# Side-chain swaps in a nanobody against a bacterial WLM domain-containing protein

The surface covered by the nanobody was a largely helical patch on a bacterial WLM domain-containing protein. Two stretches that lie far apart in sequence met there, mixing hydrophobic side chains with arginines, glutamates and a histidine.

Target sequence, possibly one domain of the full protein: MDRREALTLIAELERDAARIARVFGLRYRVIEPERPQVRRRLGVCYRDGTIRIRLFHATTRKALKYSSLVDTLCHELAHLRHFNHGRRFQAFYRTLLEHARLEGIYRPGADAPPRAEPMRPRAPELAPRTPARTSAAVAAARPAPQQLALF

Starting nanobody: EVQLVESGGGVVQPGGSLRLSCAASGFTSGVLQEYWYRQAAGIERELIASIFEDAPAIYVKSVKGRFTISRDNSENTMYLQMNSLRAEDTGLYYCAKLIFRDGSWDKNHPRVKAYWGQGTLVTVSS

Folding the sequences together gives this model.
């Protein structure tokens, strides 16, 4: 496990977890990497609110896709409210995941996650701030087709 | 098909009030999450208020104490009461809902889909 990469991934996950948890009134204690000797799960939520997430594939030792980490994160955050995997848990987990998609946190099919410089906006802000137009830049997750028809 | 329509936007002086409505039509059972977003010119939209099921509403700091979400389930309508309006509240206001998809429910893989309104313009100017 690459220690620097693990620290980067956990810092990003913690930031995203705080953004999600605030909206849903969730409280957790800490987000940590899963221990390497645990091979049968992708994540866990303990009763004290400790959450552990597997960051690296057990066989290839490559980092898992960030969207997979967010998926696991939402699953474990849902356990803060529902211990069992029954219907209420499944609905809440999917709600968290869809919320993460709306907020640009969950991007399935995207490239690797950002590397820890997310606060440095680029020149693109100059272009997307064309205020005279209907804002196509809204909803970084505007891939939903019916949302594009809002114009 | 589910459609959301916002209304109630308009021009108001600072300190004034507006009440926005989000009327839902089509199949609306299974609403899990409800939102109000706003977008000022030249910036990304921001979440300003939300409700999950029966939990208390959550507001961002800039509107807490001034804005209130409410519902009228008999009318399938959600509201945003906006009081003590400020120039920085100017923008396009959207409602959104996360809804359990009708007709394709899979109890092993429940489907939740986001629906958006077209937006209603609020202008606060002196």
């Amino acid at each position: 496990m690459d220690r620097r990469e693990a620290l980067t991934l956990i810092a990003e996950l913690e930031r995203d977890a705080a953004r999600i948890a605030r909206v849903f009134g969730l409280r957790y204690r800490v987000i940590e990497p899963e221990r390497p000797q645990v091979r049968r799960r992708l994540g866990v939520c303990y009763r004290d609110g400790t959450i552990r997430i597997r960051l690296f594939h057990a066989t290839t030792r490559k980092a898992l896709k960030y969207s997979s980490l967010v998926d696991t994160l939402c699953h474990e955050l849902a356990h803060l409210r529902h211990f069992n995997h029954g219907r209420r848990f499944q609905a809440f987990y999917r709600t968290l995941l869809e919320h993460a998609r709306l907020e640009g946190i969950y991007r399935p099919g995207a490239d690797a996650p950002p590397r820890a410089e997310p606060m440095r906006p680029r020149a693109p802000e100059l272009a997307p701030r064309t205020p005279a137009r209907t804002s196509a830049a809204v909803a970084a997750a505007r891939p939903a087709p019916q949302q594009l028809a809002l114009f | 098909e589910v459609q959301l329509v916002e209304s109630g936007g308009g021009v108001v002086q600072p300190g004034g009030s507006l009440r926005l409505s989000c009327a839902a039509s089509g199949f609306t059972s299974g609403v899990l999450q409800e939102y109000w977003y706003r977008q000022a010119a030249g910036i990304e939209r921001e979440l300003i208020a939300s409700i999950f099921e029966d939990a208390p509403a959550i507001y961002v700091k800039s509107v807490k104490g001034r804005f209130t979400i409410s519902r009228d389930n008999s009318e399938n309508t959600m509201y945003l009461q906006m009081n003590s309006l400020r120039a920085e509240d100017t923008g396009l206001y959207y409602c959104a809902k996360l809804i359990f998809r009708d007709g394709s429910w899979d109890k092993n893989h429940p489907r939740v889909k986001a629906y958006w309104g077209q937006g209603t313009l609020v202008t606060v100017s002196s």

All structures were computed, and each verdict on binding came from a prediction about the interface, with nothing measured. Residues are numbered sequentially along each chain, without an antibody numbering scheme.

In the starting model, binder Q33, L47, F52 and I58 gathered around target V23 and F24. The binder's CDR3 loop followed the helix that includes target R87 through L102, while binder Y35 and Y37 formed hydrogen bonds with target H99 and E103, respectively. Each variant was made from, and compared with, the best design at that point, called the parent sequence.

## Y35F

The swap removed the hydroxyl from Y35 in CDR1, which had hydrogen-bonded to target H99 and rested against both H99 and L102. It was predicted to be harmless but brought no gain, so the parent sequence kept its tyrosine.

The nanobody adopted a different pose, with F35 against target E98. That rearrangement may have made up for the lost contacts, which left the worth of the hydrogen bond in the original pose uncertain.

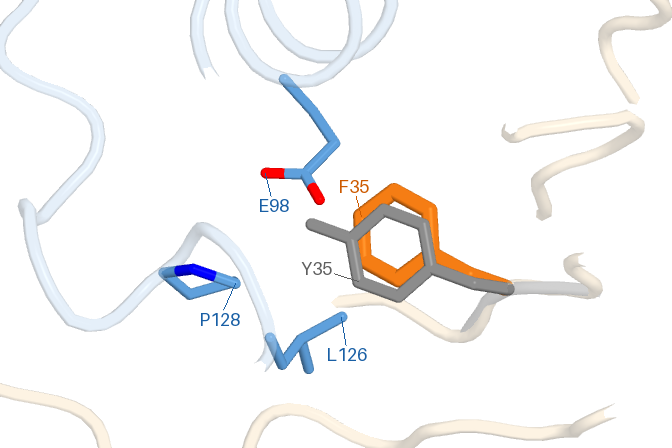
Y35F near target E98, L126 and P128, with the old binder laid onto the new pose, the old side chain in gray, the new one in orange and target residues in blue. Each close-up shows one of several predicted models, with close polar atoms joined by dashes; a bond that most other predictions lack is treated as absent in the text.

## L32A

L32 in CDR1, which only grazed target A91 and T95, was shortened to alanine. The prediction rated this swap very helpful, and the variant became the parent sequence.

A32 settled against target T95 as the pose shifted. Binder Y37 gained packing against target L102 and E103, and binder L98 against target H99, although binder A114 lost its packing with target L102. The leucine had probably acted as a spacer, and a methyl group let the surrounding surface fit the helix more closely.

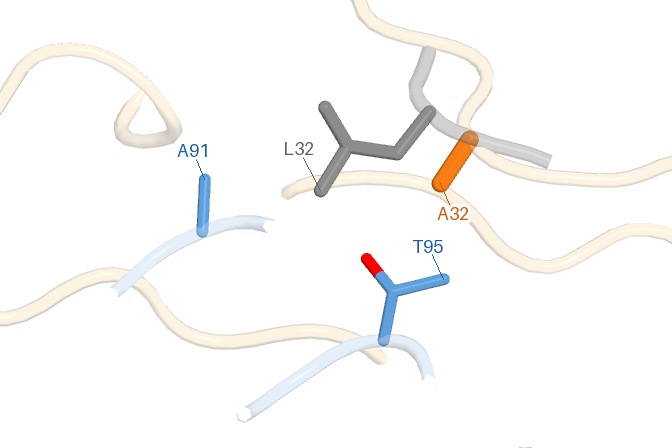
L32A beside target A91 and T95.

## K113E

This swap reversed the charge of K113, a CDR3 residue in marginal contact with target E98. Its predicted effect was neutral, and it was not kept at this stage.

E113 was just as peripheral to target E98, which may explain why the like charges carried no evident penalty. In the shifted pose, binder F52 also stopped packing against target F24 and F92, suggesting that those contacts were dispensable.

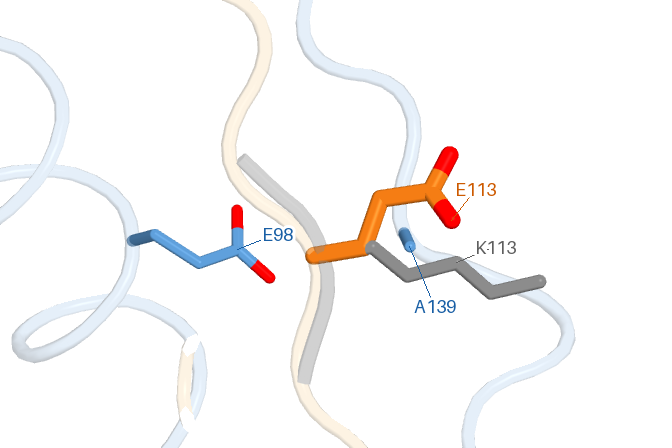
K113E with target E98 and A139, the old binder overlaid on the new pose.

## P110V

Valine replaced P110 in CDR3, where the proline ring had lain against target Q90 and A91. The swap came out as harmless in the prediction, and the parent sequence stood.

V110 retained both neighbors and reached target R94, while a backbone hydrogen bond linked binder A114 to target E98. The added contacts brought no predicted advantage. Either compact nonpolar side chain seemed adequate here.

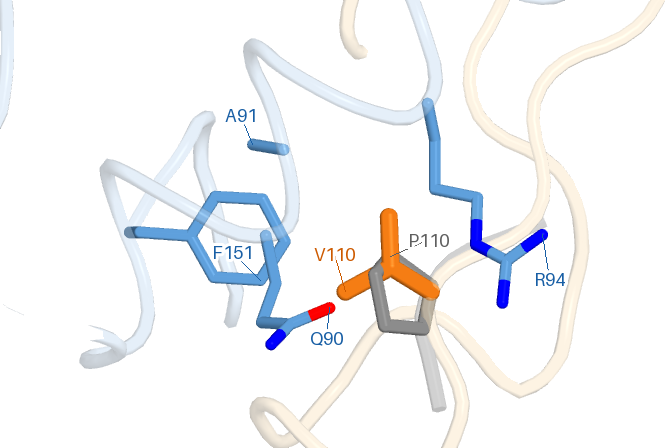
P110V with target Q90, A91, R94 and F151, the old binder overlaid on the new pose.

## F52L, I58Y and K113E

Two CDR2 swaps were combined with the charge reversal in CDR3. F52 had packed against target F24, R81 and F92, whereas I58 had only brushed target R22 and V23, and K113 target E98. Together the swaps were predicted to be helpful, and all three joined L32A in the parent sequence.

Y58 lay against target R22 and V23 and formed a hydrogen bond with R22. Neither L52 nor E113 held a consistent target contact. Tyrosine was a plausible source of the gain, since its ring can cover nonpolar atoms while its hydroxyl engages a polar partner, but this variant could not separate the three effects.

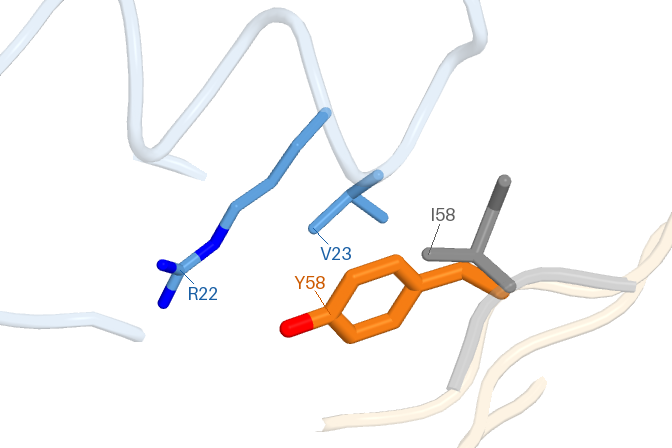
I58Y with target R22 and V23, the old binder overlaid on the new pose.

## D102L

The binder's D102, a CDR3 residue with no lasting target contact, became leucine. Losing the charge was predicted to be harmless, though no improvement, and the aspartate stayed.

The pose shifted, but the leucine found no regular partner either. The position apparently lay too far from the target for its chemistry to matter much.

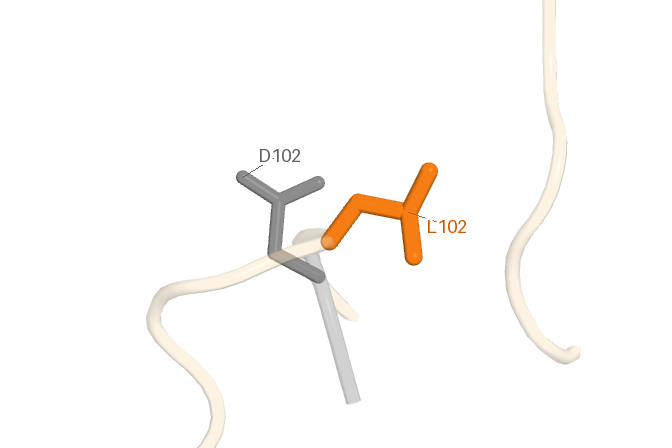
Binder swap D102L, the old binder overlaid on the new pose, with no target residue near enough to draw.

## F100L

In CDR3, F100 had rested on target A91 and was exchanged for leucine. Predicted binding remained about the same, as a result of which the parent sequence was retained.

L100 covered the same alanine. A small methyl group offers little surface, so an aliphatic side chain could probably serve it as well as an aromatic ring.

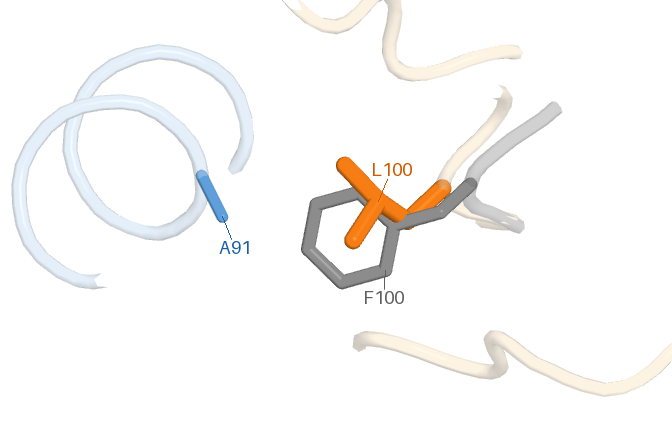
F100L beside target A91, the old binder overlaid on the new pose.

## Y58M

Methionine took the place of Y58 in CDR2, which had packed against target R22 and V23 and hydrogen-bonded to R22. This swap was predicted to be very harmful and was dropped.

M58 still lay against both residues, but the hydrogen bond was gone. Nonpolar contact alone therefore seemed insufficient, in keeping with the gain seen in the variant that replaced isoleucine here. The hydroxyl, the rigid ring or both could have been responsible, since methionine lacks both.

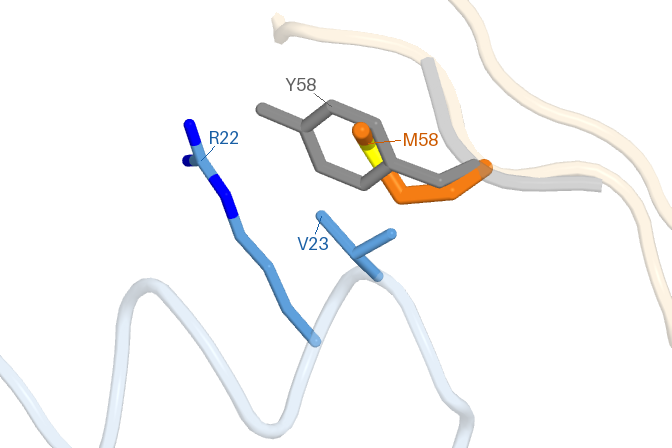
Y58M with target R22 and V23, the old binder overlaid on the new pose.

## A55V, K107P and A114G

This variant altered A55 in CDR2 and K107 and A114 in CDR3. The first two had no persistent target contact, and A114 just reached target E98 and L102. In the prediction the combination was strongly harmful, and none of it was carried forward.

V55 met target F24, P107 grazed target R87, and G114 made a backbone hydrogen bond to target E98. Meanwhile, framework residue L47 lost its packing against target E103. The contacts did not clearly explain so large a drop. Proline and glycine may have disturbed the preferred shape of CDR3, but no single swap could be blamed.

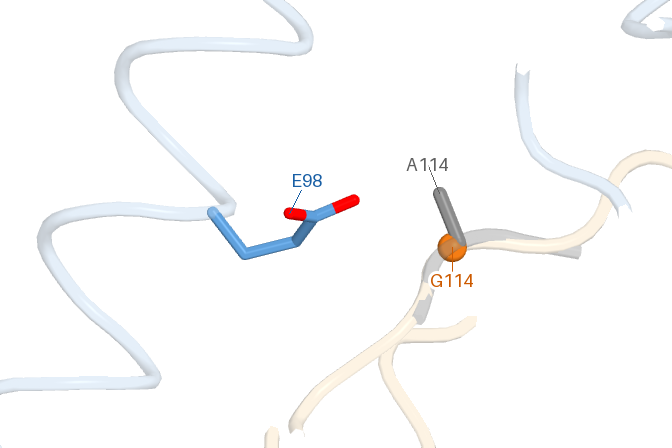
A114G beside target E98, the old binder overlaid on the new pose.

## D106Y

D106 in CDR3, which sat against target R87, was changed to tyrosine. The computed outcome was neutral, leaving the parent sequence as it was.

Y106 only skimmed R87, while binder framework residues E44 and R45 picked up target P118 and P121, respectively. Either the aspartate contributed little despite its complementary charge, or the new contacts offset its loss.

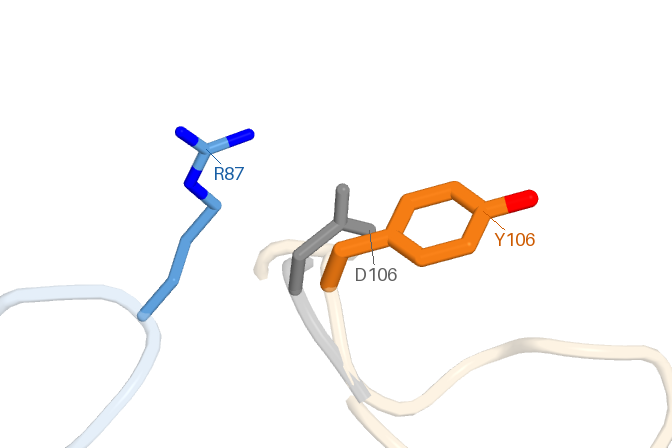
D106Y beside target R87, the old binder overlaid on the new pose.

## F100L, K107P and P110I

All three swaps fell in CDR3. F100 had covered target A91, P110 had leaned on target Q90 and R94, and K107 had lacked a regular partner. The set was predicted to be harmless, without a benefit that would carry it forward.

L100 stayed on target A91, P107 brushed target R87, and I110 lay against target R87, Q90 and A91. This part of the loop again seemed to accept several nonpolar shapes. Because K107P was tolerated here, it was unlikely to be the sole cause of the drop seen with A55V and A114G.

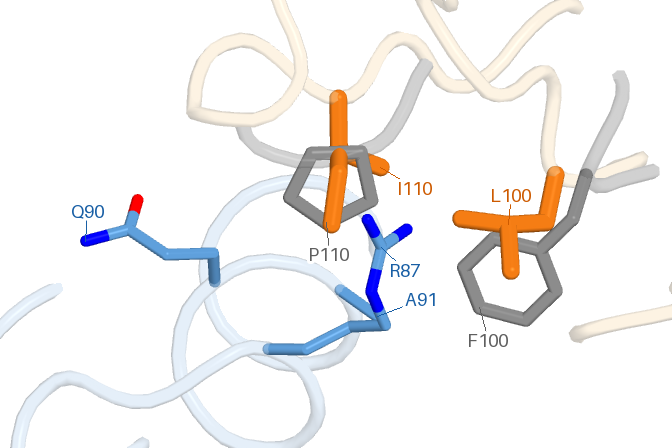
P110I and F100L with target R87, Q90 and A91, the old binder overlaid on the new pose.

## V112Q

V112 in CDR3 had nestled against target R94 and E98 and was replaced with glutamine. The prediction marked the swap as very harmful, so valine remained.

The variant could not be placed on the target reliably, and no new contacts could be read. Target R94 and E98 lie about one helical turn apart, and their side-chain carbons may form a seat that suits a compact hydrophobic group better than a longer, polar amide.

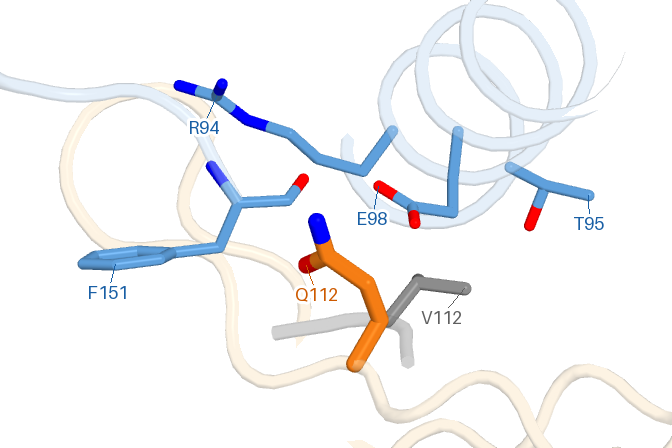
V112Q with target R94, T95, E98 and F151, the variant overlaid on the earlier design's pose.

## Q33I

Isoleucine replaced Q33, a CDR1 residue lying against target F24. This made no appreciable difference to predicted binding, and glutamine was kept.

I33 preserved the contact, and binder L52 also came up against F24. Extra hydrophobic packing around that ring appeared to be worth little, echoing the tolerated loss of binder F52's contact with it.

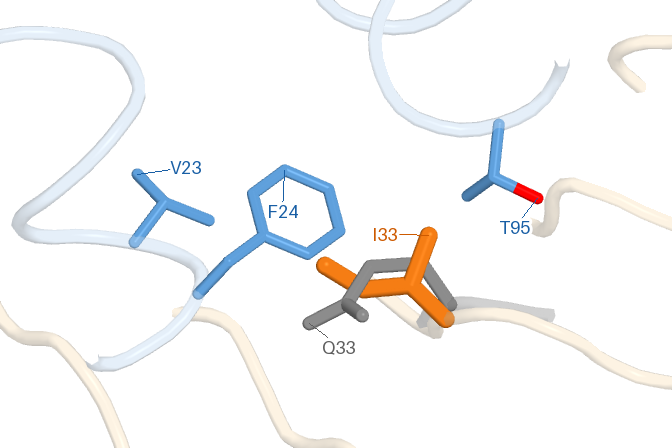
Q33I with target V23, F24 and T95, the old binder overlaid on the new pose.

## N108D

The swap put a negative charge on CDR3 at N108, which had made only glancing contact with target Q90. It was predicted to be harmless, and the parent sequence went unchanged.

D108 remained at the fringe of Q90. With a similar shape and no close charged partner among its contacts, the aspartate probably had little to gain or lose.

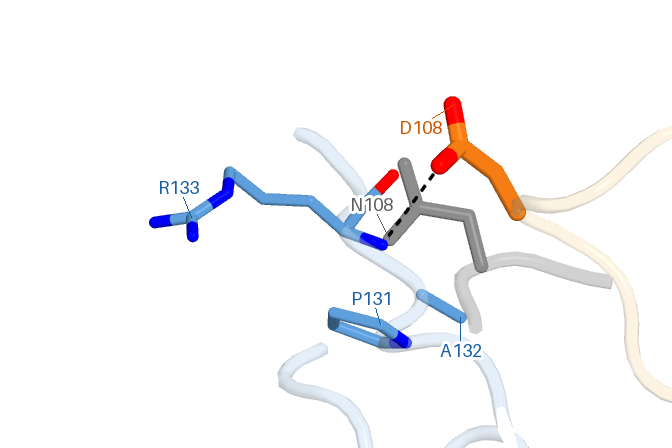
N108D with target P131, A132 and R133, the old binder overlaid on the new pose.

## A32L, A57P and H109D

Leucine returned to CDR1 in place of A32, which had packed against target T95. The other swaps affected A57 in CDR2 and H109 in CDR3, neither in sustained contact with the target. Taken together, they were predicted to be strongly harmful and were discarded.

D109 formed a salt bridge with target R94, and binder W105 gained packing against target R87. However, L32 only grazed T95, and binder L98 lost its packing with target H99, undoing two changes that had accompanied L32A. Renewed bulk at position 32 was thus the likeliest cause, although the other swaps could have contributed.

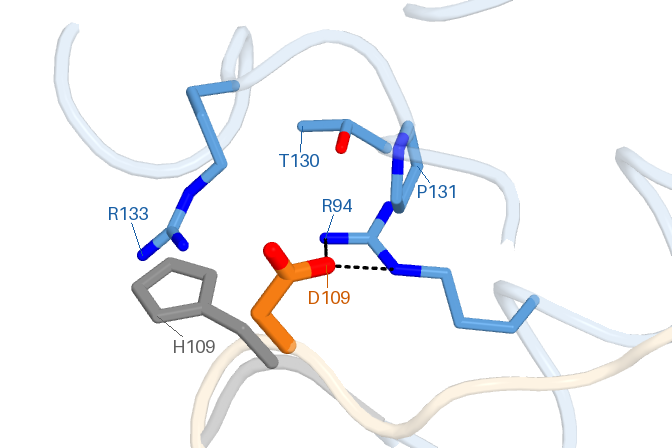
H109D with target R94, T130, P131 and R133, the old binder overlaid on the new pose.

## The resulting design

The best design carried L32A, F52L, I58Y and K113E. Its predicted binding was far better than that of the starting nanobody, and its interface was modelled with confidence.

Final nanobody: EVQLVESGGGVVQPGGSLRLSCAASGFTSGVAQEYWYRQAAGIERELIASILEDAPAYYVKSVKGRFTISRDNSENTMYLQMNSLRAEDTGLYYCAKLIFRDGSWDKNHPRVEAYWGQGTLVTVSS

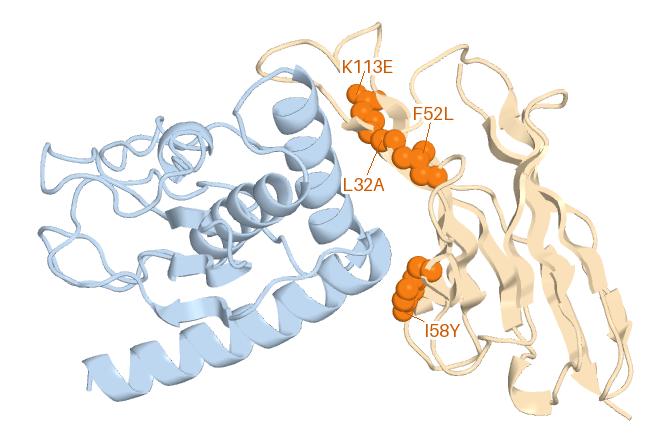
The whole final complex, with the target in pale blue, the binder in pale orange and the side chains that differ from the start as orange spheres.

## What this target wants from a binder

The predictions favored a small side chain at binder position 32 against target T95, a tyrosine at 58 that both packs and hydrogen-bonds at target R22, and a compact hydrophobic valine at 112 against target R94 and E98. Binder Y35, Y37, L47, L98 and W116 completed the modelled interface around target E98, H99, L102 and E103. Of these, only Y35 was varied, and it tolerated phenylalanine in a different pose.

Elsewhere the predictions allowed more freedom. Binder position 100 accepted phenylalanine or leucine, 110 accepted proline, valine or isoleucine, and single swaps at 33, 102, 106, 108 and 113 changed little. They disfavored leucine at 32, methionine at 58, glutamine at 112 and the combination of A55V, K107P and A114G. Overall, they appeared to reward a close fit to the helices, while an added hydrogen bond or salt bridge did not guarantee a better design.